Mutations at the interface of a nanobody and a bacteriohemerythrin

A tryptophan, set among acidic, polar and aromatic neighbours on a largely helical surface, is the most distinctive residue of the site considered here. It belongs to the target, a bacteriohemerythrin from Desulfobacula, and the binder is a nanobody (VHH). All structures and outcomes below are computed predictions, and none has been tested by experiment.

Target sequence: MLEKIDWKQDYKIGIEEIDFQHQYFTLLINKLIDDLVEPKDDYYNCRLLEELSQYASFHFISEENRMIRCNYPFIEDHKDLHRNLISQLNDQINYFKMAKSTIEDIISFLTEWFLHHTVEKDHEFGEYFKETNKNVK

Starting nanobody sequence: QVQLQESGGGLVQAGGSLRLSCAASGSTVSKYLMTWYRQAPGKQREWVATMFSIGIINYASSVEGRFTLSRDNAKNTVYLQMNSLKPEDTAVYYCNLFENAKSYWGQGTQVTVSS

Modelled complex:
């Protein structure tokens, strides 16, 4: 059974526009979980998964742009993680269209990836950003 | 209290194989995202492979086709089968369990691949 993501202050990395995008990403996941409670139109569910995939791609570009502005030394590793996620998500959406995976499994996979990536890798960037802007207070 | 214990590292010749184990206590490997990382001297920690709770597995391109991630739920253990080992696979390998938005790390196991 899928649980909604409870957005927590601990997940913030300290970059306002990225934190808003992370929070909105959780909102999109939670709306999709709500839509799974009832009998579903597979076409509509596929449209929602594609929307979520496109939002993830947009969000990743936003993060990477901030990393470019800050001369983040590990940006290429970060871009590789993003590319791997998008590739796997697209594969899983295709498997869903072929009845080889369920939308619940895709959401579970994406939720686990998103939370882990946010807490670990995006926090590393958030720490670098604070150090680069140590006169921000 | 979540604890992870890696084992199975050692010295092996290029082309050889090793199987790493990560045994967990205080948590359940099948419920949470499990990841292997590695770190060579003087380098940043590098992602190797991830198993998601539902069984999806992703590999880094540098190891895909050579390494296989699996789990044994009865033993609460994940395994990393490493075949066709290369000297560049030399590193300390770390297991990670991600539960409730917190990462837990093992102490690592050394893998050394000689030419």
């Amino acid at each position: 059974m899928l649980e909604k993501i409870d957005w927590k202050q601990d997940y913030k990395i300290g970059i306002e526009e990225i934190d808003f995008q992370h929070q909105y990403f959780t909102l999109l996941i939670n709306k999709l979980i709500d839509d799974l409670v009832e009998p579903k139109d597979d076409y509509y569910n596929c449209r929602l998964l594609e929307e979520l995939s496109q939002y993830a791609s947009f969000h990743f570009i936003s993060e990477e742009n901030r990393m470019i502005r800050c001369n983040y030394p590990f940006i290429e590793d970060h871009k590789d993680l993003h590319r791997n996620l998008i590739s796997q998500l697209n594969d899983q959406i295709n498997y869903f269209k072929m009845a080889k995976s369920t939308i619940e499994d895709i959401i579970s996979f994406l939720t686990e990836w998103f939370l882990h990536h946010t807490v670990e890798k995006d926090h590393e960037f958030g720490e670098y950003f604070k150090e680069t802007n140590k006169n921000v207070k | 209290q979540v604890q992870l214990q890696e084992s199975g590292g050692g010295l092996v010749q290029a082309g050889g194989s090793l199987r790493l184990s990560c045994a967990a206590s205080g948590s359940t490997v099948s419920k949470y995202l499990m990841t292997w990382y590695r770190q060579a001297p003087g380098k940043q920690r590098e992602w190797v492979a991830t198993m998601f709770s539902i069984g999806i597995i992703n590999y880094a391109s540098s190891v895909e086709g050579r390494f296989t991630l699996s789990r044994d739920n009865a033993k609460n253990t994940v395994y990393l089968q490493m075949n066709s080992l290369k000297p560049e696979d030399t590193a300390v390998y770390y297991c990670n369990l991600f539960e409730n938005a917190k990462s837990y790390w093992g102490q690592g196991t050394q893998v050394t691949v000689s030419s």

Residues are numbered sequentially along each chain, without an antibody numbering scheme. In the starting model, the tryptophan, W113, and the nearby F109 meet the nanobody's F52 in CDR2. Binder L33 in CDR1 and F98 in CDR3 both lie against target H116, while framework W47 rests on target L81 and N84, and framework Q44 on target F74. Every mutation is in the nanobody, and each design is compared with the parent sequence, meaning the best one up to that point.

1. L33Q and I56T: predicted binding deteriorates sharply relative to the parent sequence. In the parent, L33 lies against target E112 and H116, and I56 in CDR2 covers target Q88, Q92 and F109. The variant cannot be placed on the target with confidence, so its contacts are unknown. Both mutations exchange a hydrocarbon side chain for a more polar one, which may weaken the packing, but their effects cannot be separated.

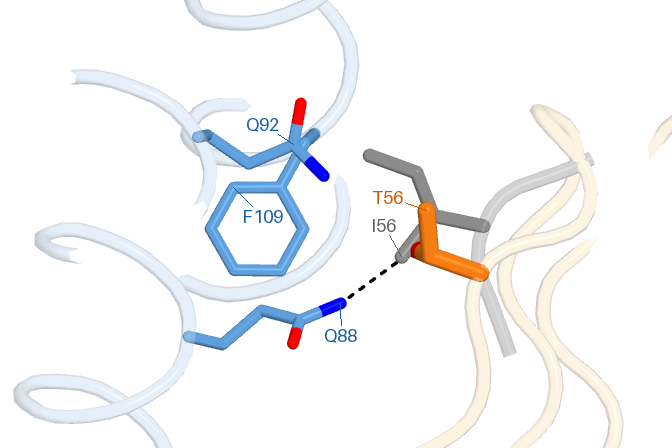
I56T beside target Q88, Q92 and F109, with the old side chain in gray, the new one in orange and target residues in blue, as in all the close-ups. Here and below, any dashes link polar atoms that lie close in one sampled model; the text follows the consensus of the predictions, so the two can differ.

2. After I56M, the binder is predicted to hold the target about as tightly as the parent sequence does. Methionine reaches the same target residues as isoleucine: Q88, Q92 and F109. A flexible, unbranched hydrophobic chain can apparently cover this patch as well as a branched one, though it finds no new partner. I56 is retained.

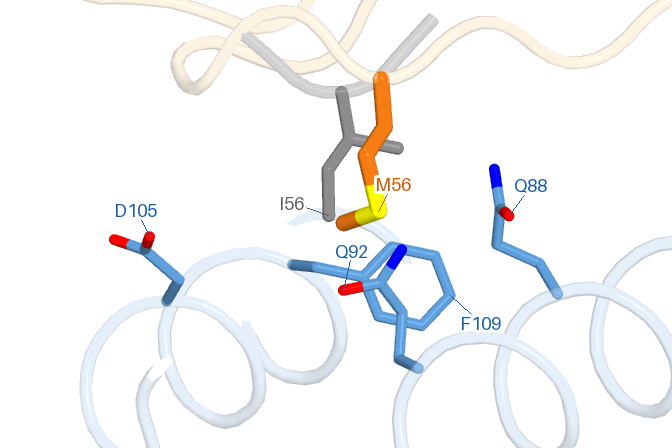
I56M with target Q88, Q92, D105 and F109.

3. Our model estimates that S53Y with S103K greatly diminishes binding. Each serine hydrogen-bonds to a target glutamate in the parent: S53 in CDR2 to E112, through both backbone and side chain, and S103 in CDR3 to E120. No reliable arrangement of the complex emerges for the variant. Lysine might seem a natural partner for E120, but both replacements are much longer than serine, and either could disturb a short-range hydrogen bond. Neither is kept.

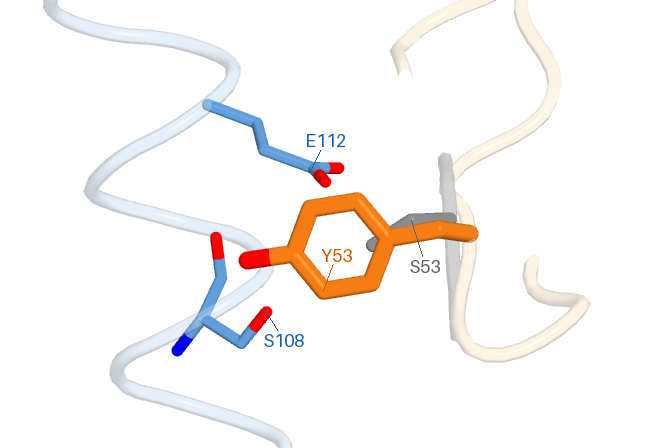
S53Y near target S108 and E112, with the variant laid onto the parent's pose.

4. S53F: modelled binding falls far below that of the parent sequence. Here position 53 changes alone, and again the binder has no dependable placement. Phenylalanine removes the hydroxyl that bonds to target E112 and brings a bulky nonpolar ring toward a carboxylate. The lost bond, crowding or both may be responsible. The result also suggests that the ring at position 53 could have been enough to cause the loss in design 3.

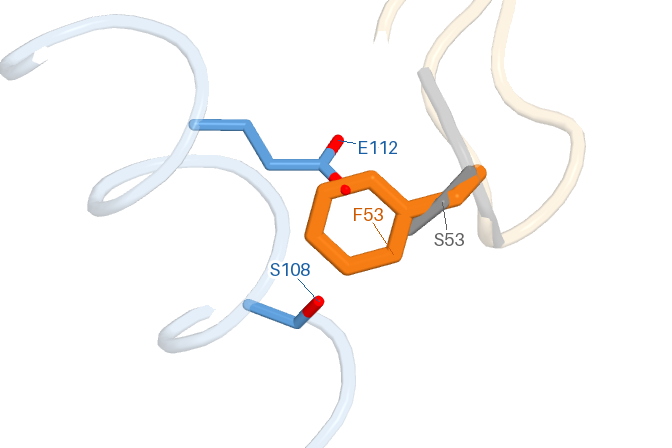
S53F near target S108 and E112, superimposed on the parent's pose.

5. With L33Y and F98L, the binder is expected to grip the target much more loosely than the parent sequence does. The parent's L33 touches target E112 and H116, and its F98 spreads across target L115, H116 and V119. The variant yields no trustworthy complex. Moving the aromatic ring from one position to the other evidently does not preserve the fit around H116: tyrosine may be too large at 33, or leucine may cover too little at 98.

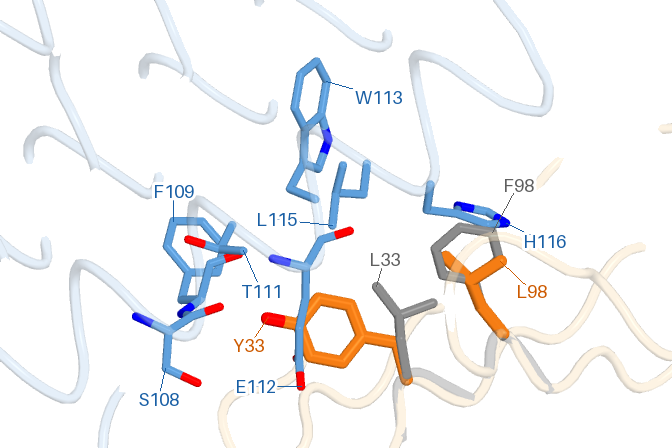
L33Y and F98L with target S108, F109, T111, E112, W113, L115 and H116, the variant overlaid on the parent's pose.

6. The model predicts that L33Y with F98K weakens binding severely. The same contacts around target H116 are at stake, and the position of the binder is again uncertain. Lysine would bring a charge to the nonpolar L115 and V119, an unfavourable exchange for a phenyl ring. Because this design shares L33Y with the previous one, however, the tyrosine could account for both results. The starting sequence remains the parent.

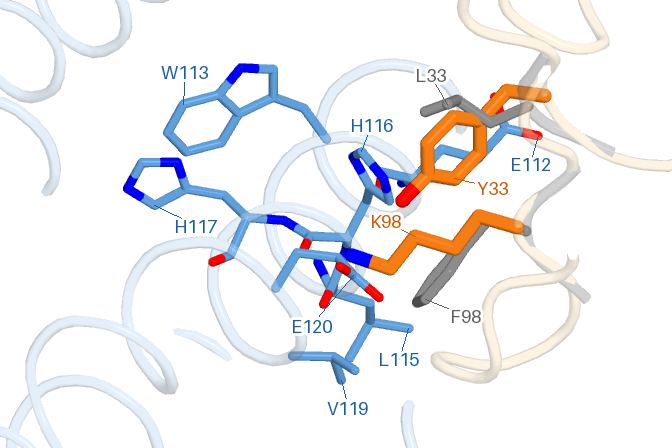
L33Y and F98K with target E112, W113, L115, H116, H117, V119 and E120, shown on the parent's pose.

7. L33V and F52Y: computed binding improves over the parent sequence. Valine keeps leucine's contacts with target E112 and H116 using a smaller side chain. Tyrosine keeps phenylalanine's contacts with target F109 and W113 and also packs against E112, while binder I54 gains a contact with F109. A ring with a polar tip plausibly suits this boundary between aromatic and acidic residues, and the shorter valine may leave room for it. The gain belongs to the pair, and both mutations are carried forward.

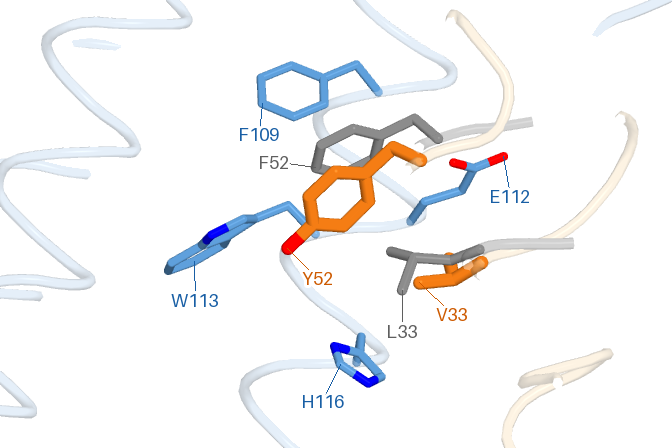
F52Y and L33V with target F109, E112, W113 and H116.

8. Following N58S and N96E, the predicted hold on the target is tighter than that of the parent sequence. In CDR2, N58 hydrogen-bonds to target Q88, whereas S58 bonds to target N84. In CDR3, N96 has no stable partner, but the longer E96 packs against target H116 and hydrogen-bonds to it. A carboxylate is a good acceptor for histidine, which may offset its closeness to the like-charged target E120. Elsewhere, binder T35 meets H116, Y37 meets K121 and the I57 backbone bonds to Q88, while I54 loses F109. The benefit cannot be assigned to either mutation alone, and both enter the parent sequence.

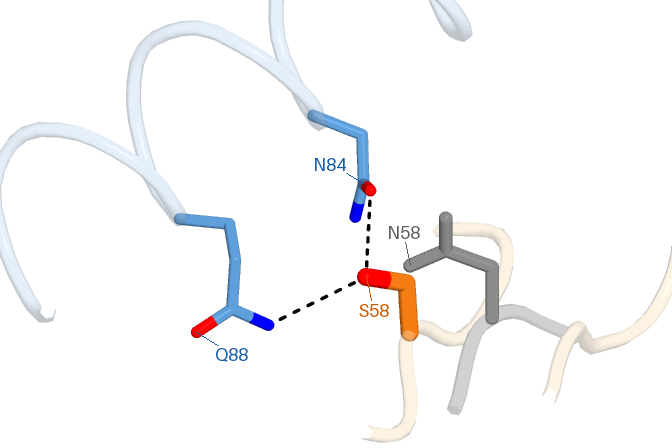
N58S with target N84 and Q88.

9. By our model's estimate, I54V boosts binding. This CDR2 residue lies against target D105 both before and after losing one carbon, and the only other change is that binder T35 no longer touches target H116. The contacts do not explain the improvement, although a smaller nonpolar group may sit more easily beside a charged aspartate. The design becomes the new parent sequence.

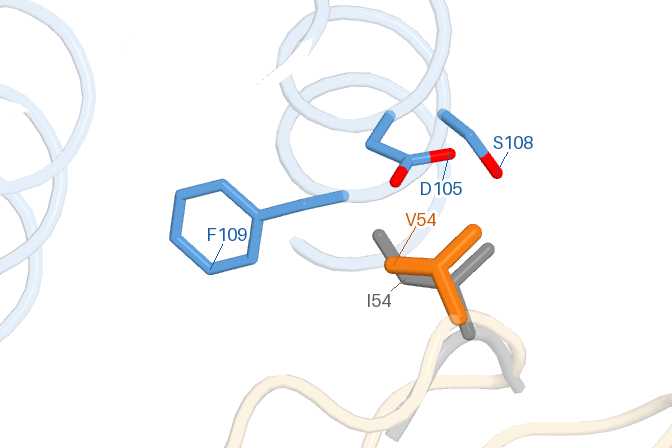
I54V with target D105, S108 and F109.

10. Y52S: predicted binding drops steeply from that of the parent sequence. Tyrosine spans target F109, E112 and W113, but serine reaches only F109. Binder S58 also loses its hydrogen bond to target N84, and new backbone and side-chain bonds from binder S61 to target D80 do not make up the difference. Since serine retains a hydroxyl, the likely deficit is the ring, with its reach and broad packing surface.

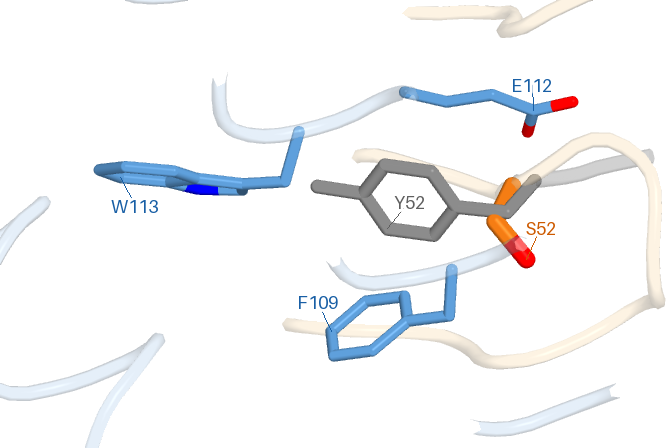
Y52S with target F109, E112 and W113.

11. After Y52L, the modelled binder holds on far more loosely than the parent sequence. Leucine, like serine, touches target F109 but misses E112 and W113. The disturbance spreads: binder Y37 loses a hydrogen bond to target E120, S58 loses its bond to N84, and V54 leaves D105. Hydrophobicity alone therefore seems insufficient at position 52, where a long, flat ring may help seat the whole binder. Y52 stays.

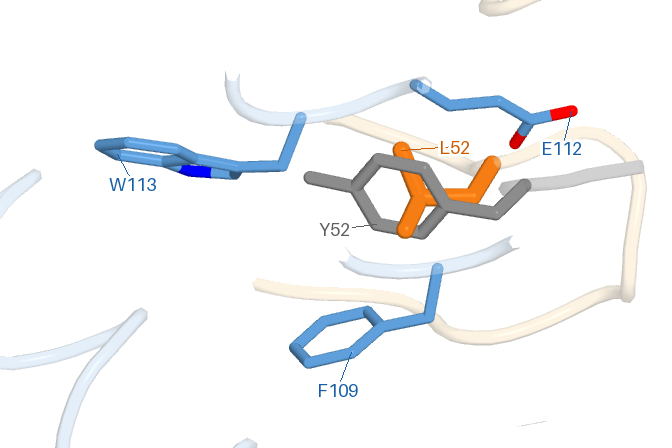
Y52L with target F109, E112 and W113.

12. Our model estimates that Y52F with S58E diminishes binding, though less than the two preceding designs do. Phenylalanine preserves tyrosine's contacts with target F109, E112 and W113. In the current parent, S58 hydrogen-bonds to both target N84 and Q88, whereas glutamate makes neither bond and instead lies against N84 and F109. The missing bonds and a charge beside an aromatic ring offer a plausible explanation, but removal of the tyrosine hydroxyl may also contribute. Neither mutation is adopted.

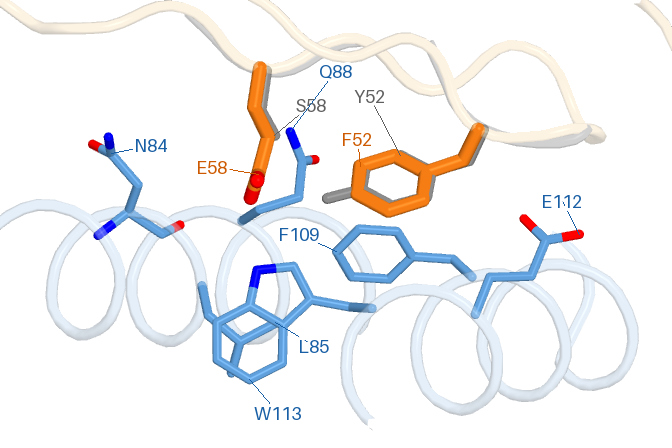
Y52F and S58E with target N84, L85, Q88, F109, E112 and W113.

13. I56L and F98K: binding is predicted to be far poorer than in the parent sequence. I56 covers target Q88, Q92 and F109, and F98 covers L115, H116 and V119, but the variant's binding mode is unresolved. Leucine is a conservative replacement at a position that accepted methionine, so suspicion falls mainly on the lysine, this time without L33Y. That remains an inference, since neither mutation is examined alone.

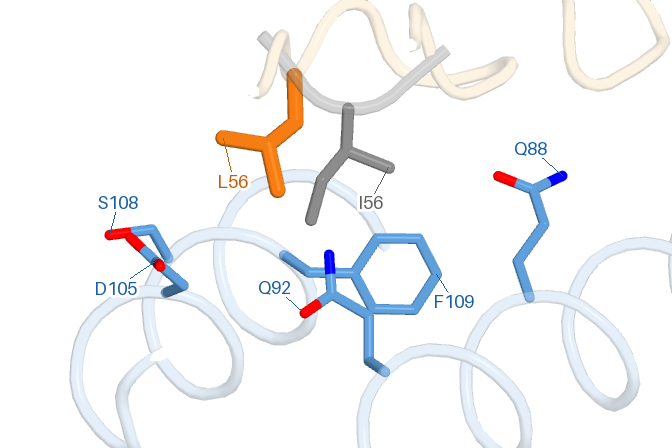
I56L with target Q88, Q92, D105, S108 and F109.

14. With S103G, the expected grip on the target is about the same as that of the parent sequence. Glycine gives up serine's hydrogen bond to target E120 and makes only a glancing contact with it. Binder F98 now packs against E120, while E96 loses its packing on target H116. The serine bond seems to contribute little, or the rearrangement compensates for it. With no clear gain, S103 is retained.

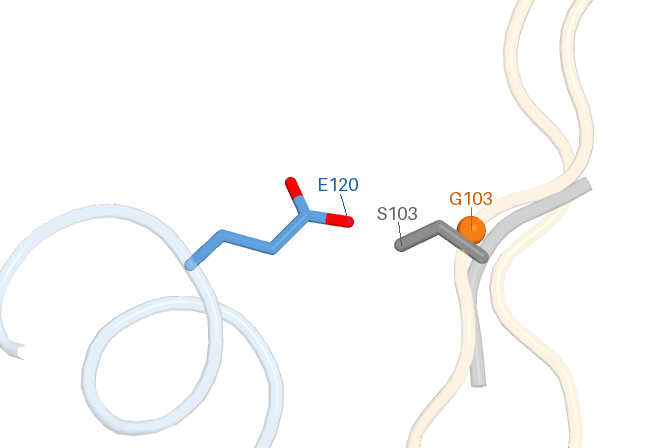
S103G with target E120.

15. The model estimates that S53Y sharply reduces binding. The backbone hydrogen bond to target E112 survives, but the side-chain bond does not. Tyrosine has a hydroxyl too, yet presumably carries it too far from the backbone to stand in for serine's. Together with design 4, this suggests that the position needs a small polar side chain close to E112, and S53 remains.

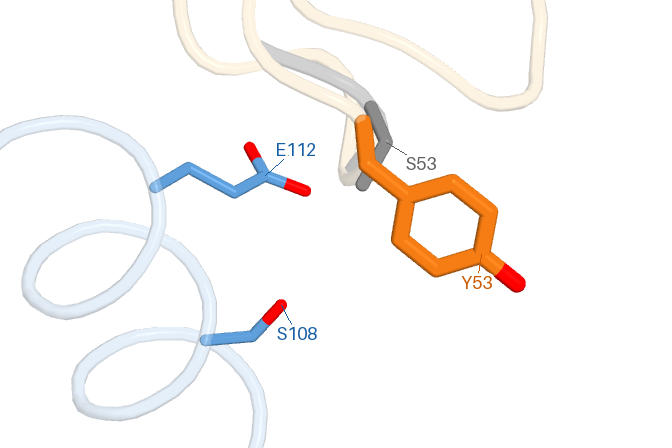
S53Y with target S108 and E112.

16. V54Y and I57S: computed binding declines greatly against the parent sequence. V54 lies against target D105, and I57 bonds through its backbone to target Q88, but no convincing complex is obtained for the variant. A large ring may crowd the place where valine outperformed isoleucine. Serine could in principle keep the backbone bond, though it might alter the local conformation. The two effects cannot be distinguished, and both mutations are set aside.

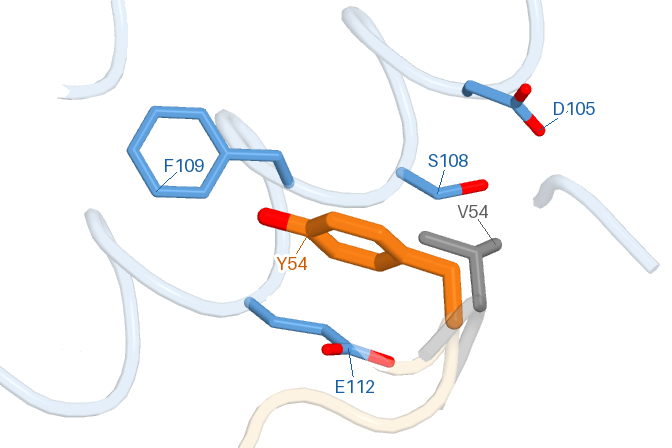
V54Y with target D105, S108, F109 and E112.

The best sequence overall is design 9, which carries L33V, F52Y, I54V, N58S and N96E. It is predicted to bind far better than the starting nanobody, and its interface is modelled with confidence.

Final nanobody sequence: QVQLQESGGGLVQAGGSLRLSCAASGSTVSKYVMTWYRQAPGKQREWVATMYSVGIISYASSVEGRFTLSRDNAKNTVYLQMNSLKPEDTAVYYCELFENAKSYWGQGTQVTVSS

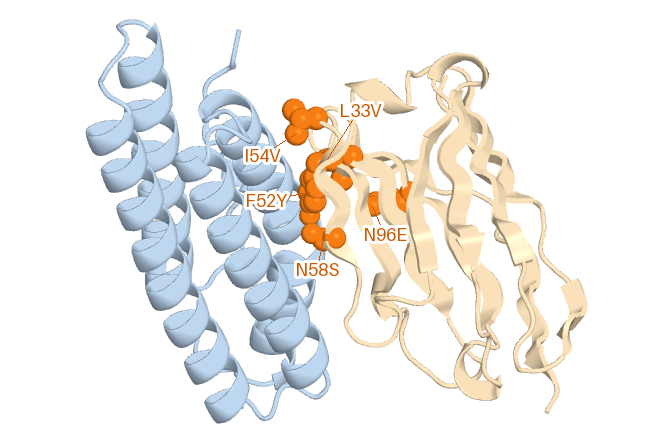
The whole final complex, with the target in pale blue, the binder in pale orange and the side chains that differ from the start as orange spheres.

For this target, the predictions favor a CDR2 built around an aromatic ring at binder position 52, with tyrosine spanning target F109, E112 and W113. Beside it they favor serine at 53, bonded to E112, and the compact valine at 54 against D105. Isoleucine or methionine suits position 56 over Q88, Q92 and F109. Serine at 58 and the backbones of 57 and 59 supply hydrogen bonds to N84 and Q88.

Around target E112 and H116, the favored combination is valine at binder position 33, glutamate at 96 bonded to the histidine, and phenylalanine at 98 extending over L115 and V119, although these preferences rest on paired mutations. Framework Y37, Q44 and W47 complete the interface without having been varied, and position 103 accepts serine or glycine. The clearest things to avoid, according to the predictions, are losing the ring at 52 and introducing one at 53. With less certainty, they also disfavor glutamine or tyrosine at 33, tyrosine at 54, glutamate at 58, and leucine or lysine at 98.